Q: An arginine on one helix of the target, the addiction module toxin RelE, is ringed by side chains from a nanobody. What are the sequences?

Target: MDLIDCGNDLILSDLKRLKKLKSLKEDLKKYFNYHQNQARNGGNLSCQIATNQGFKICKQRVGTSNPKMSPSEGCRLWFVITQDGYYVKCLLYSAKEEKKFPKRKCFDAVYCKLSEFLDR

Starting nanobody: QVQLVESGGGLVQAGGSLRLSCAASRSISSIYYMGWYRQAPGKQRELVADIFIDGDTEYADSVKGRFTIARDNAKNTAYLQMNSLKPEDTAVYYCNALYYGSRPENLWGQGTQVTVSS

Predicted structure:
Amino acid sequence: MDLIDCGNDLILSDLKRLKKLKSLKEDLKKYFNYHQNQARNGGNLSCQIATNQGFKICKQRVGTSNPKMSPSEGCRLWFVITQDGYYVKCLLYSAKEEKKFPKRKCFDAVYCKLSEFLDR
Amino acid sequence: QVQLVESGGGLVQAGGSLRLSCAASRSISSIYYMGWYRQAPGKQRELVADIFIDGDTEYADSVKGRFTIARDNAKNTAYLQMNSLKPEDTAVYYCNALYYGSRPENLWGQGTQVTVSS
Repeated sequence: MDLIDCGNDLILSDLKRLKKLKSLKEDLKKYFNYHQNQARNGGNLSCQIATNQGFKICKQRVGTSNPKMSPSEGCRLWFVITQDGYYVKCLLYSAKEEKKFPKRKCFDAVYCKLSEFLDR
Repeated sequence: QVQLVESGGGLVQAGGSLRLSCAASRSISSIYYMGWYRQAPGKQRELVADIFIDGDTEYADSVKGRFTIARDNAKNTAYLQMNSLKPEDTAVYYCNALYYGSRPENLWGQGTQVTVSS
């Protein structure tokens, strides 16, 4: 399955809040390529936490190269893959922000951003 | 459409217990979380408890240790066991679920009154 990267438009405020992570935009491109390779090989993504009738909901730990951080130290990216192959980044936060992002809030953010994307 | 049907509210003395139920009309595997909010007269609706698709739970600080949320996937139902009830727990309790079908939907039950007498 070929994925369509929908870019960063839905996470611009998250990127602004995380501006000290200088490489983050480039790191996210590397993770898209990683997920694209998984999708082309016909399997589920390793970061997939749920599948629901045309939506794959994923939470990826994101390592950074500048500053250098492991995936556990870096960020958390929530994204969705639609049935048509759209790769929709919905929420991004750092491991230091974890207390501000309980799981309920993360799912609500995915709901809001995916709804915004689908409304065209 | 998915519907949430609530039951189990009522009047109880302080220190008592109640169990709320919230039944979903579709397979619970399509529901990413289920939970309860409550709203007392003149107050904002507040989160009480959530249970997520992977079994994790989250609770408001005011109910930790007294309330327990669980789900029964075979019955498409979530349960909120409320023990050691206090008058300040008096509110309308609303079941809430995040369901993903062909599009994401945020679902609300009709509300169930819980009244705790002093």

A: That is the target's Arg104, numbering each chain sequentially rather than by an antibody scheme. The binder's Tyr33, Tyr37, Asp50, Phe52 and Asn96 all contact it. Every structure and binding effect here is computed, not measured.

Q: Editing the binder with Asp50→Asn, Phe52→Lys and Tyr99→Phe would impair recognition of the target. True?

A: True, predicted recognition falls sharply, and no reliable pose emerges. In the parent sequence, Asp50 forms a salt bridge with target Arg104, Phe52 lies against target Lys103, Arg104 and Phe107, and Tyr99 has no steady contact. Removing a negative charge and adding a positive one plausibly suits this basic patch poorly.

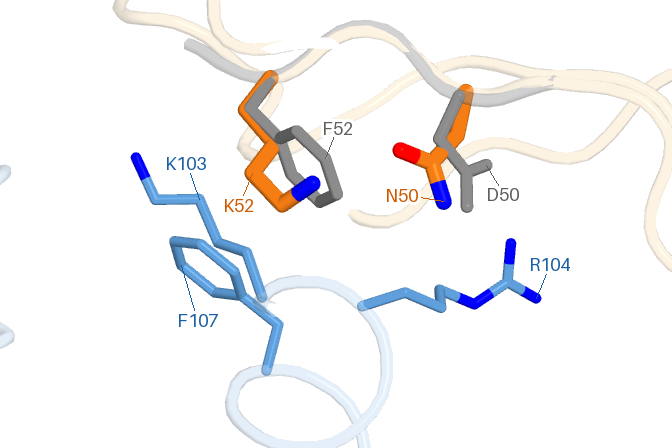
Phe52→Lys and Asp50→Asn overlaid on the earlier pose near target Lys103, Arg104 and Phe107, with old side chains gray, new ones orange and target residues blue. Dashes in these pictures mark polar contacts in a single prediction; the text counts only contacts that most of the models share.

Q: Do Tyr33→Gln, Glu58→Gln and Pro104→Leu reduce the binder's hold?

A: Yes, the predicted hold is greatly reduced, with no dependable pose. Tyr33 normally hydrogen-bonds to target Arg104 and Asp108, Glu58 to the backbone of target Lys103, and Pro104 rests on target Tyr111 and Leu114. This mutant cannot separate the three edits.

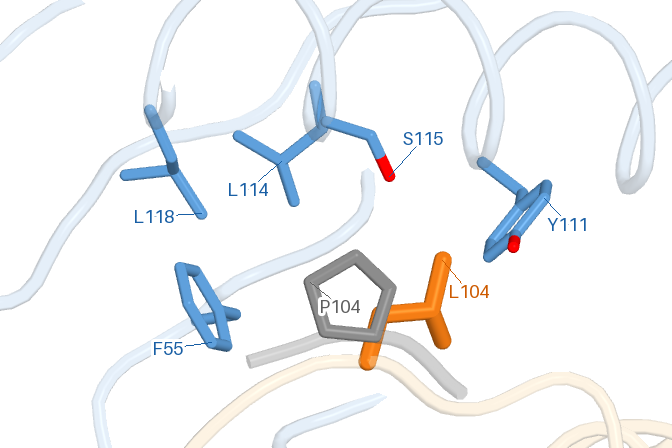
Pro104→Leu overlaid on the earlier pose near target Tyr111 and Leu114.

Q: Would Asn106→Lys make binding worse or better?

A: Better, by prediction. This CDR3 position keeps its contact with target Tyr111 and gains a salt bridge to target Asp108, which likely explains the gain. The mutant becomes the parent sequence.

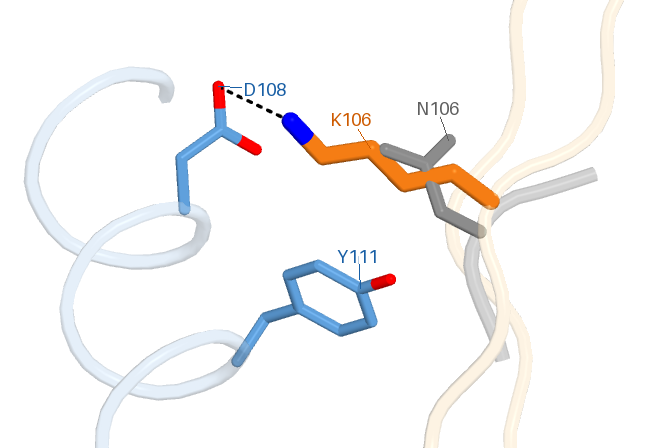
Asn106→Lys beside target Asp108 and Tyr111.

Q: Ser29→Thr with Asp50→Ser would impair recognition. True?

A: Not true; predicted recognition stays about steady, and the parent sequence stands. Position 29 loses its hydrogen bond to target Gln53. Ser50 replaces the salt bridge to target Arg104 with a hydrogen bond, suggesting that this charge is dispensable.

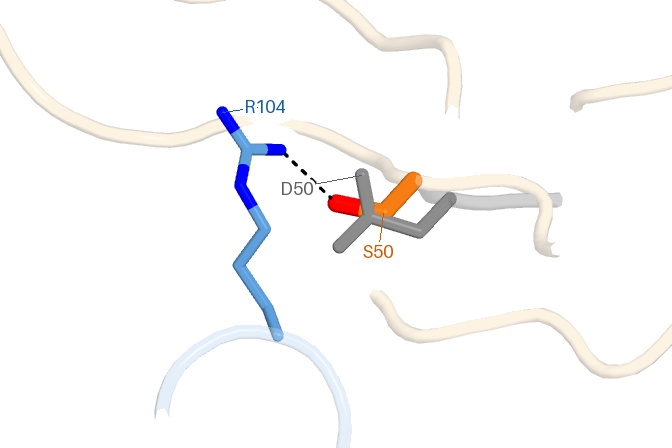
Asp50→Ser beside target Arg104.

Q: Do Ser29→Tyr and Asp50→Glu loosen the hold?

A: Yes, the modelled hold is reduced. Tyr29 gives up target Gln53 and only grazes Thr51 and Asn52. Glu50 keeps the salt bridge, but binder Leu47 loses target Arg104 and binder Glu58 loses target Lys103. The longer acid may displace its neighbours, though the tyrosine could also be responsible.

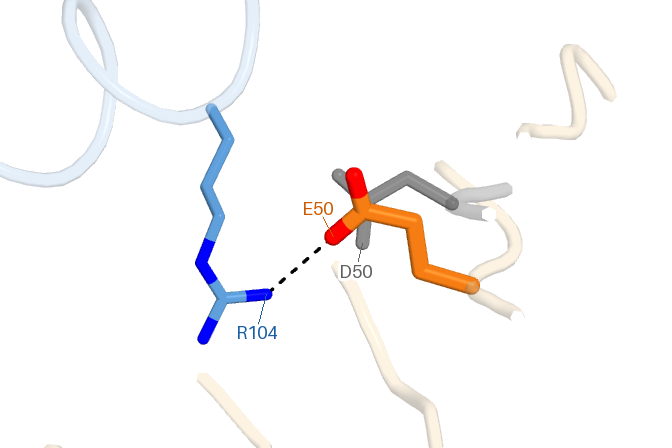
Asp50→Glu beside target Arg104.

Q: Would Tyr33→Phe, Ile53→Leu and Asp54→Glu together be worse or better?

A: Worse, in the prediction. Phe33 still packs against target Arg104 and Phe107 but lacks the hydroxyl that bonded to Arg104 and Asp108. Leu53 loses target Ala50, while Glu54 keeps the salt bridge to target Lys103 but loses Ile49. Any of these losses could contribute.

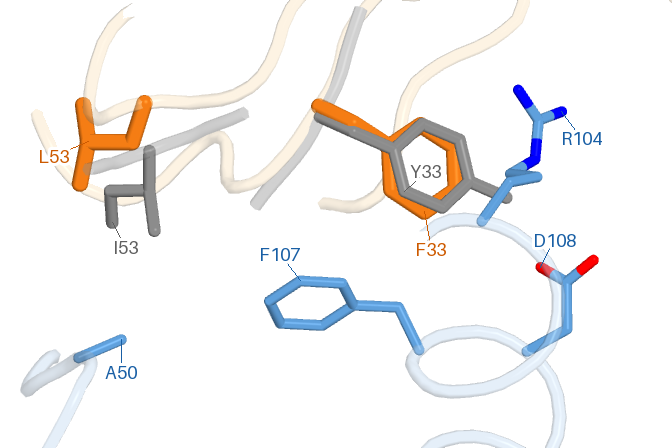
Tyr33→Phe and Ile53→Leu with target Ala50, Arg104, Phe107 and Asp108.

Q: Tyr100→Trp would impair recognition. True?

A: Not true; computed recognition hardly moves, so the edit is not kept. The larger CDR3 ring stays on target Phe55 and exchanges Asn52 and Gln53 for Leu114, apparently an even trade.

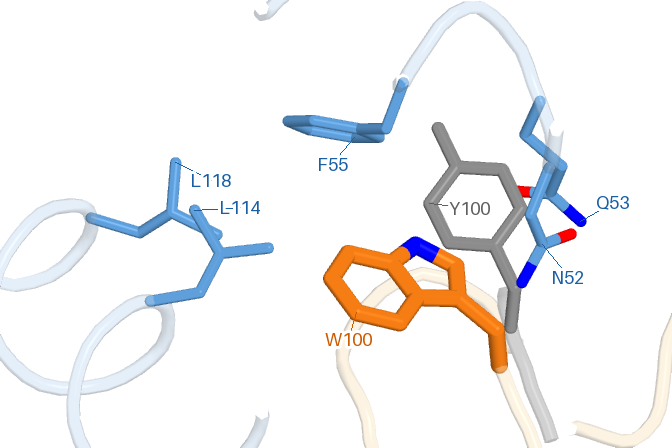
Tyr100→Trp among target Asn52, Gln53, Phe55 and Leu114.

Q: Do Ser30→Leu and Pro104→Arg weaken the hold?

A: Yes, it is expected to weaken. Leucine can hydrogen-bond to target Asn52 only through its backbone. The binder's new arginine trades proline's packing on target Tyr111 for a backbone hydrogen bond. Binder Arg103 also loses its salt bridge to target Asp119, so the disturbance seems to spread.

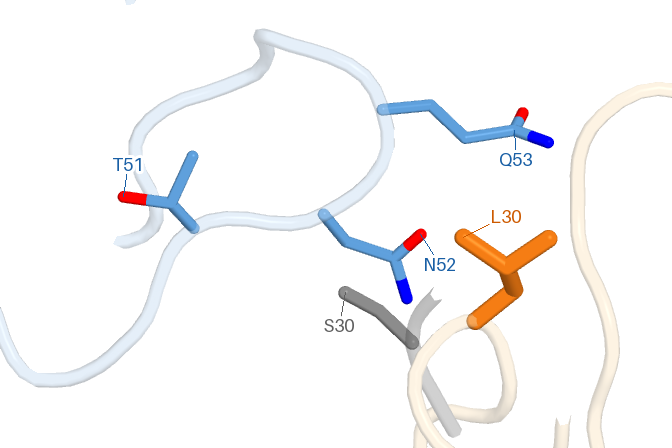
Ser30→Leu near target Thr51, Asn52 and Gln53.

Q: Would Ile53→Asp, Asp56→Arg and Tyr100→Phe make binding worse or better?

A: Neither, as modelled, and the parent sequence stays. Arg56 loses the salt bridge to target Lys103, but Asp53 leaves target Ala50 and forms one, perhaps compensating. Phe100 settles among the target's hydrophobic Phe55, Ile57, Val110 and Leu114.

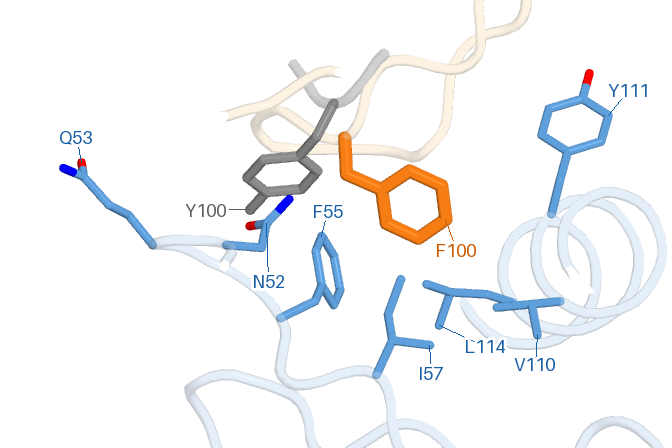
Tyr100→Phe near target Phe55, Ile57, Val110 and Leu114.

Q: Tyr33→His would impair recognition. True?

A: True, predicted recognition is impaired. Histidine still touches target Arg104 but loses both hydrogen bonds and the packing on target Phe107 and Asp108. The smaller ring probably cannot span all three.

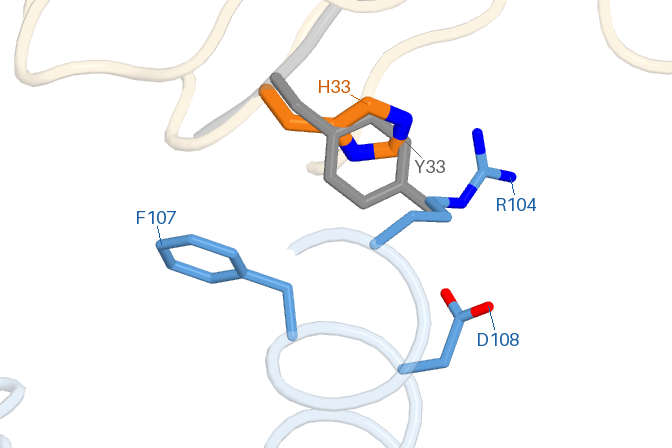
Tyr33→His with target Arg104, Phe107 and Asp108.

Q: Do Ser30→Asn and Tyr99→Arg reduce the hold?

A: No, the predicted hold becomes firmer, and this is the new parent sequence. Asn30 keeps the hydrogen bond to target Asn52, and position 99 has no steady contact before or after, so direct contacts don't explain it. Nearby, binder Tyr100 gains a hydrogen bond to the backbone of target Phe107, hinting at a loop adjustment.

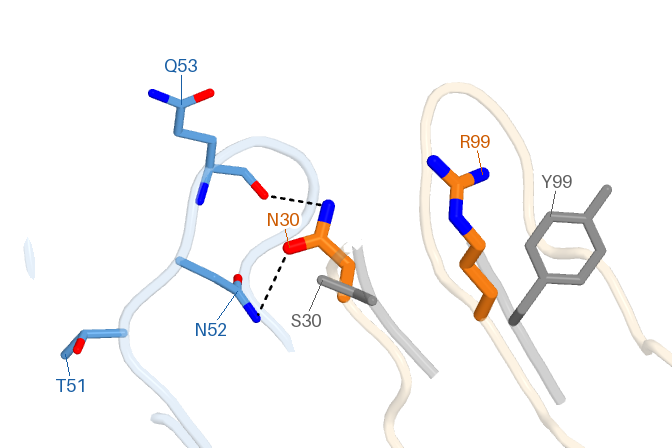
Ser30→Asn and Tyr99→Arg, with target Thr51, Asn52 and Gln53.

Q: Would Asp56→Ala, Leu98→Tyr and Ser102→Asn be worse or better?

A: Far worse by prediction, with no trustworthy pose. Alanine cannot keep Asp56's salt bridge to target Lys103, and tyrosine may crowd the spot where Leu98 meets target Phe107 and Tyr111. Ser102 only brushed target Phe55. Since position 56 gave up its bridge before, albeit with a replacement, crowding is a reasonable suspect.

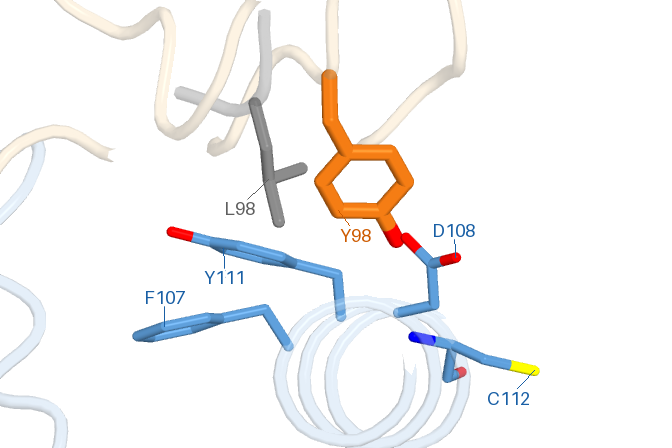
Leu98→Tyr near target Phe107, Asp108 and Tyr111.

Q: Tyr32→Ala, Leu98→Asn and Arg103→Gly would impair recognition. True?

A: Not true; recognition is predicted to improve, and all three are carried forward. Ala32 gives up tyrosine's contacts with target Ile49, Asn52 and Ile57 and sits against Phe107 and Tyr111. Asn98 leaves those two rings to hydrogen-bond with target Asp108. Gly103 sheds the salt bridge to target Asp119. Less bulk may let the loops reseat along the helix, though no edit can be credited alone.

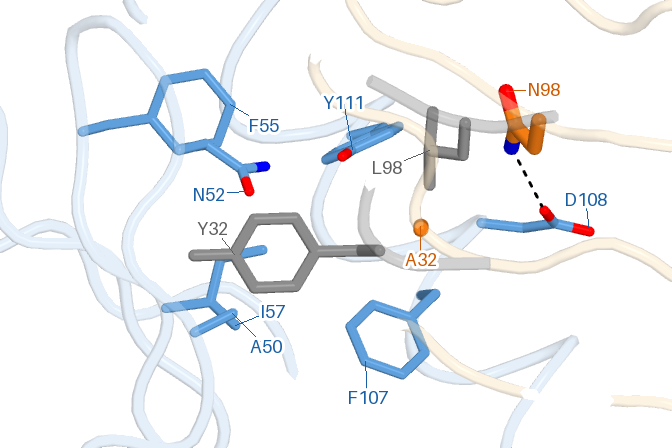
Tyr32→Ala and Leu98→Asn near target Phe107, Asp108 and Tyr111.

Q: Do Ser29→Arg and Lys106→Gly loosen the hold?

A: Yes, the computed hold drops steeply. Ser29 only skimmed target Gln53, and arginine finds no steady partner. Gly106 loses the salt bridge to target Asp108, while binder Tyr100 and Pro104 lose contacts with target Ser115. Given its earlier benefit, the lysine is the likelier loss.

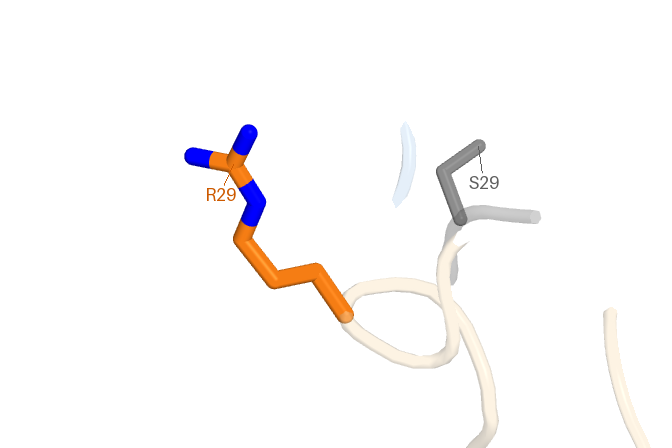
Ser29→Arg, with the old binder overlaid on the new pose and no target residue close enough to draw.

Q: Would Phe52→Tyr make binding worse or better?

A: Neither, by prediction, so Phe52 stays. The ring keeps its packing on target Lys103, Arg104 and Phe107. A new hydrogen bond to that arginine's backbone may be offset by binder Glu58 losing its own to the lysine's backbone.

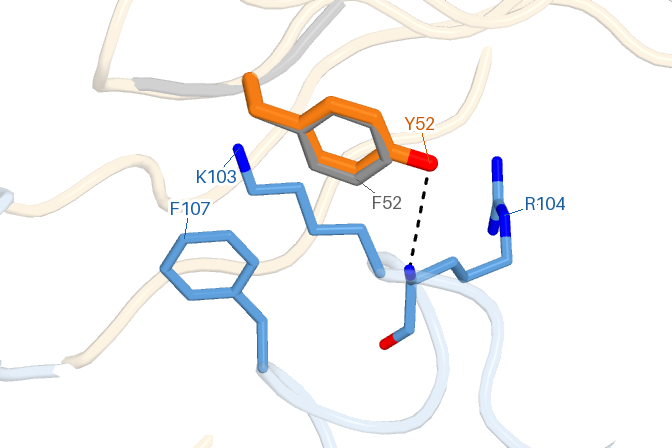
Phe52→Tyr against target Lys103, Arg104 and Phe107.

Q: Tyr33→Gln alone would impair recognition. True?

A: True, predicted recognition collapses, leaving no credible pose. Glutamine can hydrogen-bond, as Tyr33 does to target Asp108, but has no ring to lay against target Arg104 and Phe107. This edit could by itself account for the earlier triple mutant containing it.

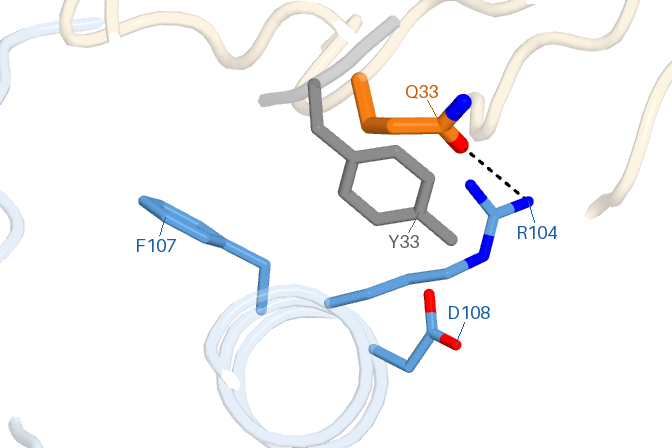
Tyr33→Gln near target Arg104, Phe107 and Asp108.

Q: Which design is best overall?

A: The one carrying Ser30→Asn, Tyr32→Ala, Leu98→Asn, Tyr99→Arg, Arg103→Gly and Asn106→Lys. It is predicted to bind far better than the start, with a confidently modelled interface.

Final nanobody: QVQLVESGGGLVQAGGSLRLSCAASRSISNIAYMGWYRQAPGKQRELVADIFIDGDTEYADSVKGRFTIARDNAKNTAYLQMNSLKPEDTAVYYCNANRYGSGPEKLWGQGTQVTVSS

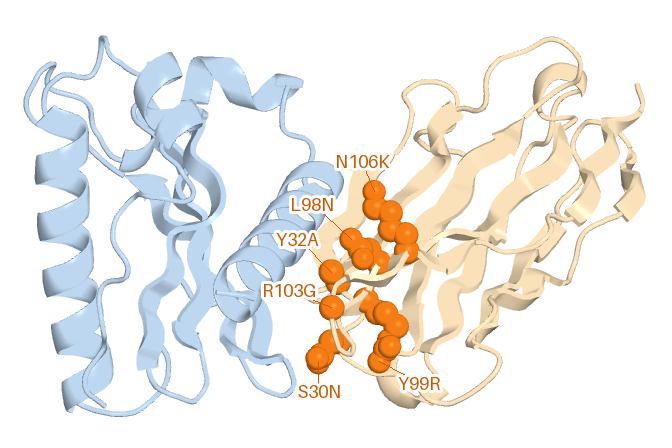
The final complex, with the target pale blue, the binder pale orange and side chains that differ from the start as orange spheres.

Q: What does this target want from a binder?

A: The predictions favor aromatic packing and complementary charge along its helix. Binder position 33 needs tyrosine, spanning target Arg104, Phe107 and Asp108, and position 52 suits phenylalanine or tyrosine. Binder Tyr37, Asn96 and an aspartate or serine at 50 supply polar partners for target Arg104. Target Lys103 suits nearby acids, here binder Asp54 and Asp56, while target Asp108 pairs with binder Lys106 and Asn98. Further along, an aromatic at binder position 100 covers target Phe55 and Leu114, and small Ala32 and Pro104 rest against target Tyr111.

They disfavor replacing Tyr33. On the weaker evidence of combined edits, also avoid losing Lys106, placing lysine at 52, or adding bulk at 29, 50, 98 or 104.